Client: The site centres on a leucine on a helix of AP-4-A phosphorylase from Candidatus Cloacimonadota. How does my 80-residue minibinder meet it?

The target sequence is MKCIFCYISAEKYLAENQYFFVIQDIHPITKGHSLIISKRHTTDFFSLQPEEMIALLDISKIMRNLLDEELHPEAYNLLMNCGSAAHQSIFHFHLHFIPRYHKDGLSLRAINAKLRSISF

The starting binder is DAAGEELARRAIRFLRRQFRDDPAKAEALKAAVERAAASGPVRELQLVMRRGPRTTIVRAGVPVYPARPSDIAEVPIELR

The predicted pose of the binder on its target:
Amino acid sequence: MKCIFCYISAEKYLAENQYFFVIQDIHPITKGHSLIISKRHTTDFFSLQPEEMIALLDISKIMRNLLDEELHPEAYNLLMNCGSAAHQSIFHFHLHFIPRYHKDGLSLRAINAKLRSISF
Amino acid sequence: DAAGEELARRAIRFLRRQFRDDPAKAEALKAAVERAAASGPVRELQLVMRRGPRTTIVRAGVPVYPARPSDIAEVPIELR
């Protein structure tokens, strides 16, 4: 069984650094919903090395600035599912970077439901 | 052309946000962005930010896939 995140073509990247790349989610919950994905095949947040944590923060700040200027969201949800009991379905680190807009009407319950359905 | 001008505007807005604590740097980069966007029929600008060995690439523009290498213009940005 092949990991889908290991084979994503670089022309889909919105941004990248040494340890991470960013793509648009193919089933966006909100406009600009993106995925920050590790280049190394590793399971979740707890398996990241210290240097990777620095790179994750760096690219997250860049993505916020990019999306702020492109889409003018009011806020962001950054979500990670770590472990099958938390409904992790792809065991390759990815962080959901979800812009939020005034009156977008989405509850956390609705967001969680949509994330579970995208995984399948 | 109009596509290149739109890419330049988007990149400059991002750079002003990215370097909001150093607006002179964002303005100094404006001419480089405009030159890169005007270098031909460009469908993607790559902002290549370097600080020592660390490189971050931000891709401005959403090309009709796949983008050909000739449709990409790079803007190198040195960080301290």

Consultant: That leucine is target L66, which forms a nonpolar patch with target I62. The binder covers it with F14 from its first helix and T56 and V58 from its second strand. That strand also pairs with the backbone of target L14 and E16, while binder R10 and R17 form salt bridges with target E70 and E69.

The structures, and whether each change helps or hurts binding, are computed predictions that no measurement confirms. Each step starts from the best design so far, the parent, and is compared with it.

Client: What does R10N+F14G do?

Consultant: It ranks lower. In the parent, R10 pairs with target E70 and F14 lies against target I62, N65 and L66. The variant has no reliably modelled placement, so its contacts are unknown. Losing either the charge or the ring could be responsible.

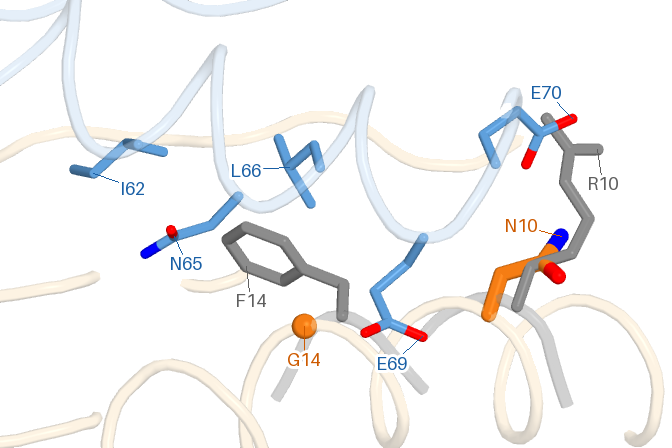
R10N+F14G near target I62, N65, L66, E69 and E70, with old side chains gray, new ones orange and target residues blue. Only one of the repeated predictions is pictured each time, with dashes for its possible hydrogen bonds; the text counts only contacts that most of the models share.

Client: And T56L+I57F, on the second strand?

Consultant: That scores below the parent. T56 originally touches target N17 and I62, and I57 pairs with target E16. Bulkier side chains may crowd the paired strands, but the variant's position is too uncertain to show this.

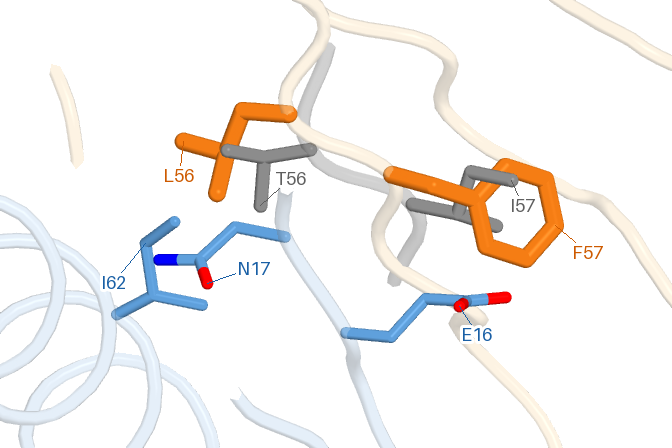
T56L+I57F beside target E16, N17 and I62.

Client: What about A24D+A28R in the second helix?

Consultant: It ranks about level, so the parent stays. Neither position holds a steady target contact before or after. Binder R13 stops resting on target E69, at no evident cost.

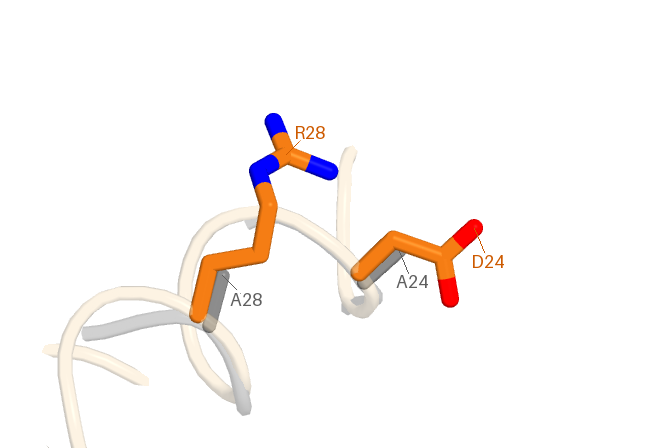
A24D+A28R, with no target residue close enough to draw.

Client: How does F14M fare?

Consultant: It scores far below the parent. A flexible chain replaces the ring that covers target I62, N65 and L66, and the binder can no longer be placed with confidence. Methionine is also nonpolar, so I infer that the ring's broad, rigid shape matters.

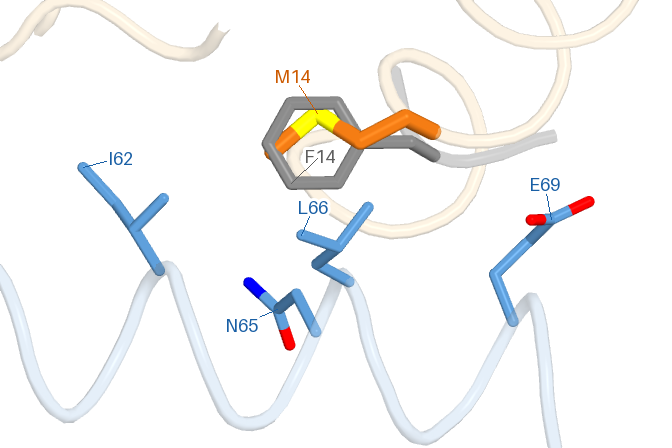
F14M near target I62, N65, L66 and E69.

Client: What happens with V58L?

Consultant: It ranks far higher and becomes the parent. Both side chains touch target L66, but leucine reaches farther from the strand and probably fills the space better. Binder R54 and T56 gain packing against target I54 and I59 respectively, while binder I57 loses its packing on target E16.

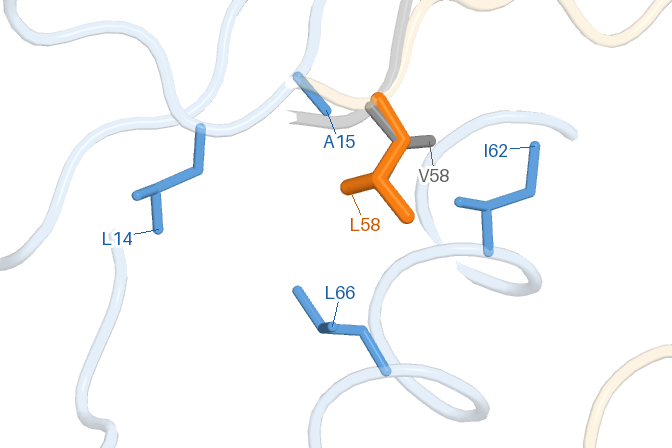
V58L among target L14, A15, I62 and L66.

Client: And R13Y+I57V?

Consultant: The pair is far inferior by the score. Tyrosine still leans on target E69 but cannot keep the salt bridge that R13 makes there in this parent. Valine retains the backbone hydrogen bond to target E16. The lost charge or the smaller strand residue could matter, and this step cannot separate them.

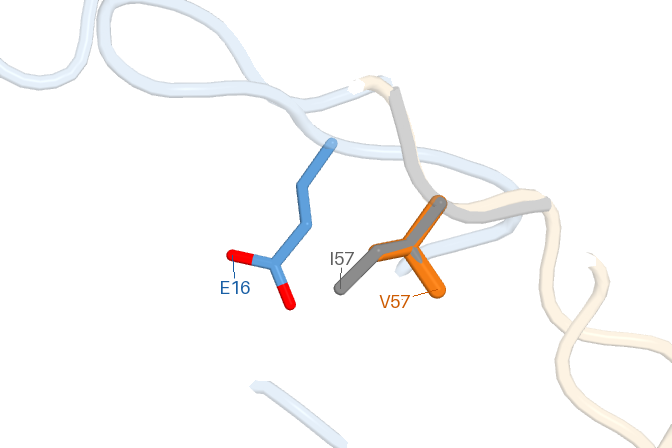
I57V beside target E16.

Client: What comes of I57M+R59N?

Consultant: It ranks lower. Both backbone pairings survive, and M57 adds packing on target E16. However, N59 lacks the arginine's contact with target Y13 and its hydrogen bond to the backbone of target A10. That shorter reach is a plausible cause, though methionine may contribute.

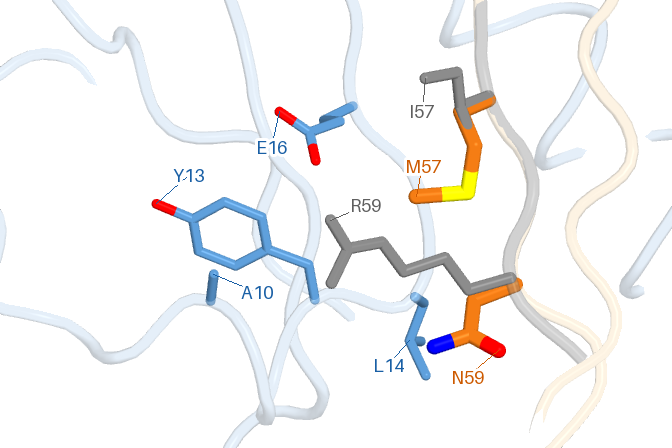
I57M+R59N along target A10, Y13, L14 and E16.

Client: What does D71E do, in a binder loop?

Consultant: It scores above the parent and is carried forward. Neither acid makes steady contact with the target, so the contacts do not explain the gain.

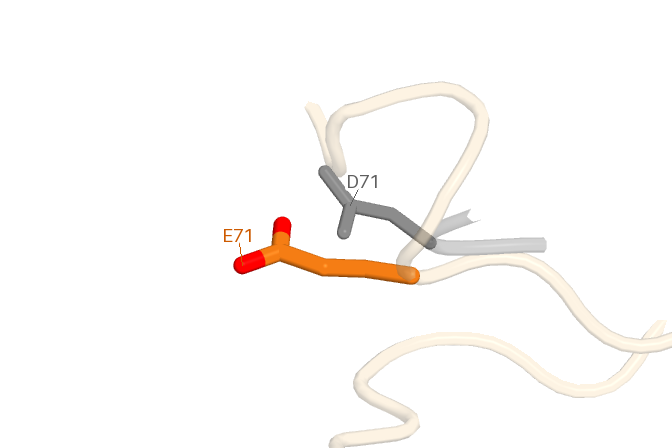
D71E, with no target residue near enough to show.

Client: How about T55V?

Consultant: The ranking is essentially unchanged, and the change is not kept. Either residue at this strand position only grazes target E16, N17 and Q18, which suggests the threonine hydroxyl contributes little.

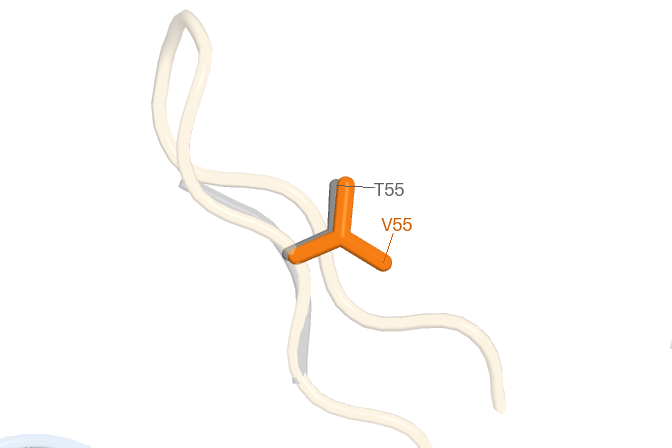
T55V, with no target residue within drawing range.

Client: And P66V?

Consultant: It is inferior by the score. Proline and valine both rest against target E11 from a binder loop, so the contacts offer no reason for the drop.

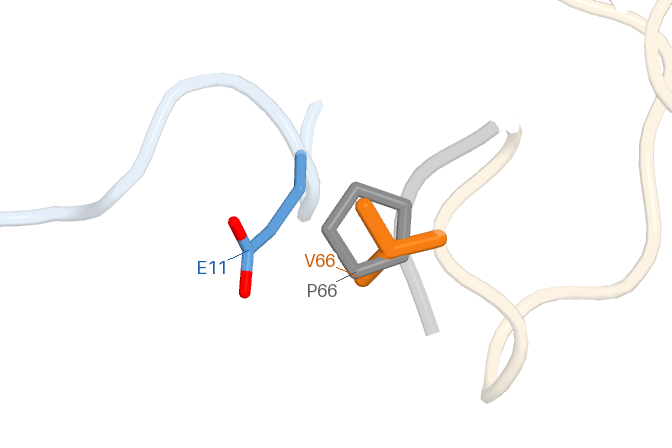
P66V next to target E11.

Client: Where does M49L+P76V land?

Consultant: It scores below the parent. On the binder's first strand, L49 touches target I62 as M49 does, while position 76 on the third strand has no steady target contact either way. Binder R17 gains packing on target E69, leaving the loss unexplained.

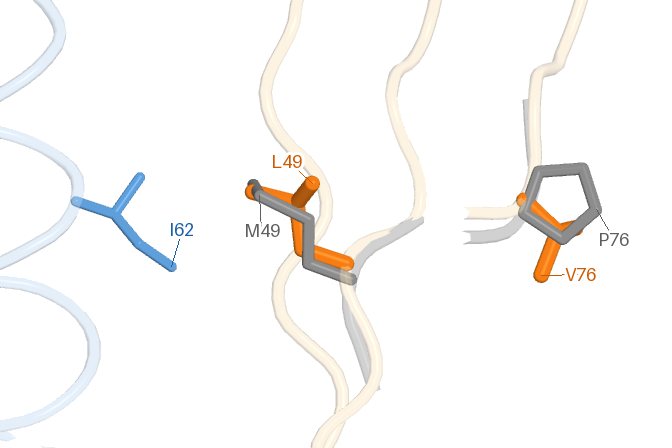
M49L+P76V, shown with target I62.

Client: What about A2P, at the start of the first helix?

Consultant: It roughly ties with the parent, which stays. Neither residue engages the target, and a helix's first turn generally tolerates proline.

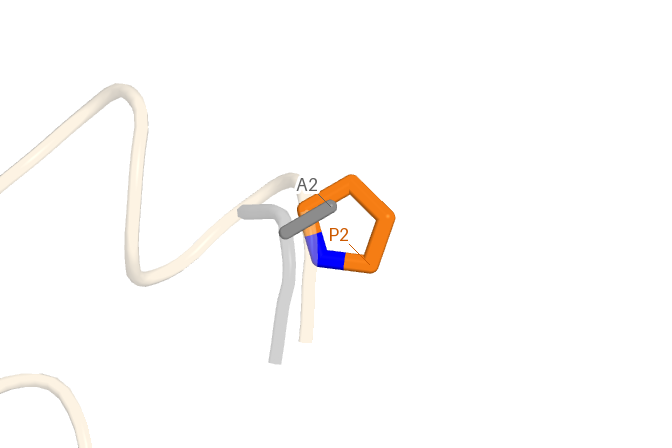
A2P, with no target residue close enough to appear.

Client: And G4A+A26Y?

Consultant: That step ranks lower. These positions, in the binder's first and second helices, have no steady target contact before or after. Binder R13 switches its salt bridge from target E69 to E70, so the added bulk may shift the helices, but that is conjecture.

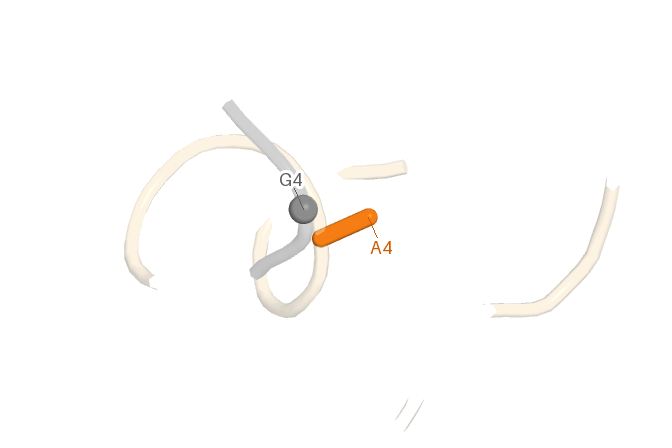
G4A, with no target residue in drawing range.

Client: What follows from F14I+P66A?

Consultant: It ranks far lower. Of the ring's contacts with target I62, N65 and L66, isoleucine keeps only the last, and binder L58 loses its own contact with that leucine. Binder A66 merely brushes target E11, where proline packs. The thinner nonpolar cluster is a likely cause, although neither change is isolated.

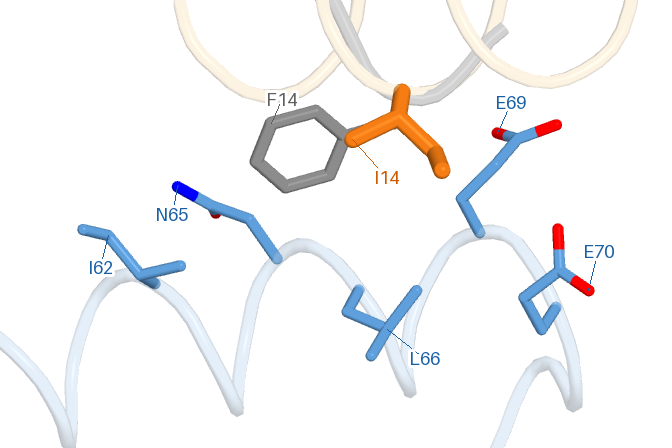
F14I facing target I62, N65, L66, E69 and E70.

Client: How does V64G+P66V do?

Consultant: It is superior by the score, and both changes enter the parent. Binder position 64 has no steady target contact either way, and V66 keeps the proline's contact with target E11. Because P66V alone ranks lower on the same parent, V64G appears to make the difference, at least alongside V66. Glycine may let the loop relax.

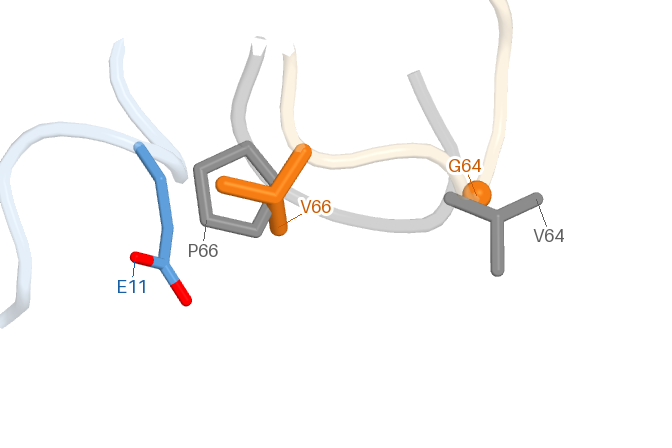
V64G+P66V, shown with target E11.

Client: And T55V+A60L?

Consultant: This scores above the parent, and both are kept. Binder position 55 still only skims the target. L60 lightly touches target L66, where alanine has no steady contact, and binder L58 now also reaches target I62. T55V alone is neutral on an earlier parent, so A60L is the likelier contributor, perhaps by extending the nonpolar cluster.

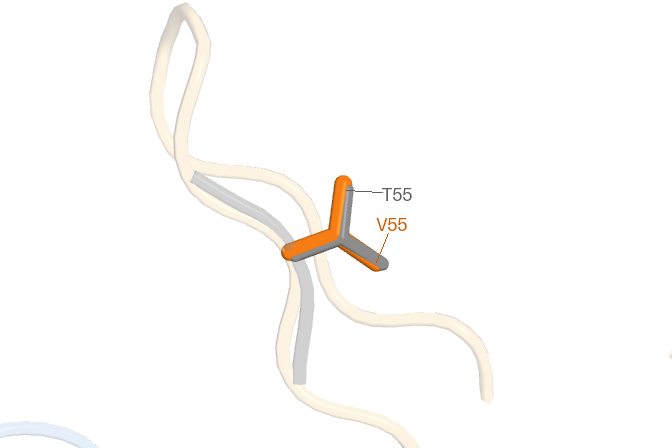
T55V, with no target residue near enough to draw.

Client: What does R13M do?

Consultant: It scores about the same, so R13 stays. Both residues lie against target E69. In this parent a long, flexible side chain seems sufficient, which cautions against blaming charge alone for the R13Y+I57V result.

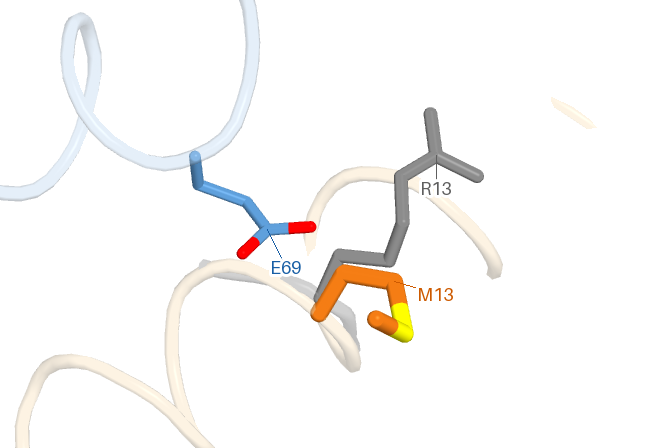
R13M beside target E69.

Client: What about L58F?

Consultant: By the score it is far inferior. Leucine contacts target I62 and L66, whereas phenylalanine keeps only the latter. With valine also ranking well below leucine, I infer a space that valine underfills and a flat ring fits poorly.

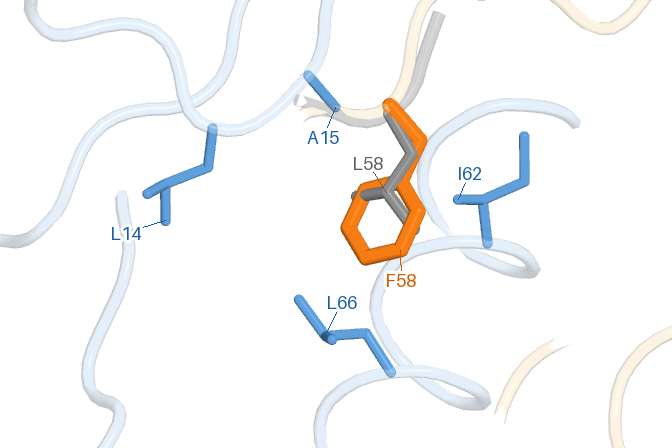
L58F among target L14, A15, I62 and L66.

Client: And F14P+R54N?

Consultant: It ranks lower. Proline touches target N65, L66 and E69 but loses the ring's contact with target I62, and it tends to distort helices. Asparagine gives up the arginine's packing on target I54 and salt bridge with target D58. Binder R20 and V66 also lose contacts with target N65 and E11 respectively. Either change could account for the drop.

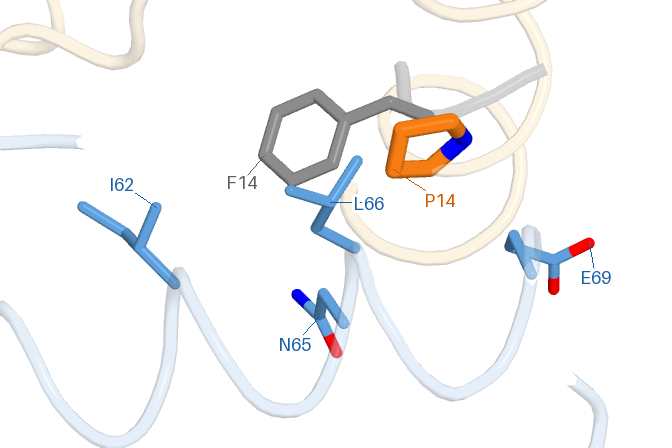
F14P near target I62, N65, L66 and E69.

Client: Which design is best overall?

Consultant: The one carrying T55V+V58L+A60L+V64G+P66V+D71E. It ranks far higher than the start, and its interface is predicted with confidence.

Its sequence is DAAGEELARRAIRFLRRQFRDDPAKAEALKAAVERAAASGPVRELQLVMRRGPRVTILRLGVPGYVARPSEIAEVPIELR

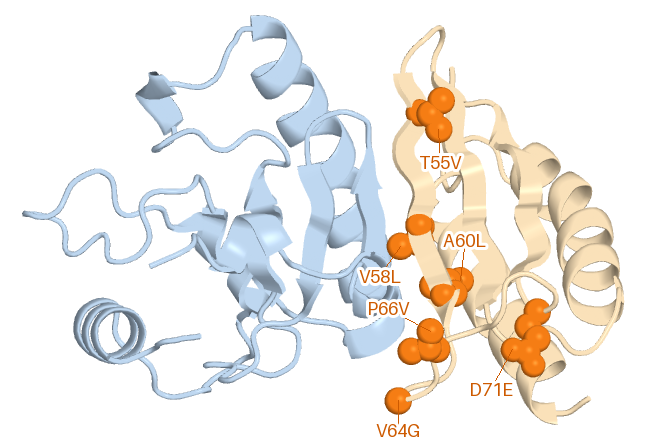
The whole final complex, with the target pale blue, the binder pale orange and side chains that differ from the start as orange spheres.

Client: So what does this target want from a binder?

Consultant: The predictions favor closely fitted nonpolar cover over target I62 and L66: phenylalanine at binder position 14 and leucine at 58, supported by M49, T56 and probably L60. Beside that, they favor a strand whose positions 57 and 59 pair with the backbone of target E16 and L14, with binder R59 reaching target A10 and Y13.

Around the rim, the favored design sets binder R10, R17 and R54 against target E70, D68 and D58, and binder Q18 and R20 hydrogen-bond to target N65. In the binder's loops, the predictions prefer E71, and G64 together with V66, for reasons the contacts do not reveal.

They disfavor every tested variant that replaces binder F14, as well as valine or phenylalanine at 58, bulkier residues at 56 and 57 together, and the pairs that shorten R54 or R59. At the central patch, being nonpolar appears insufficient unless the shape also fits.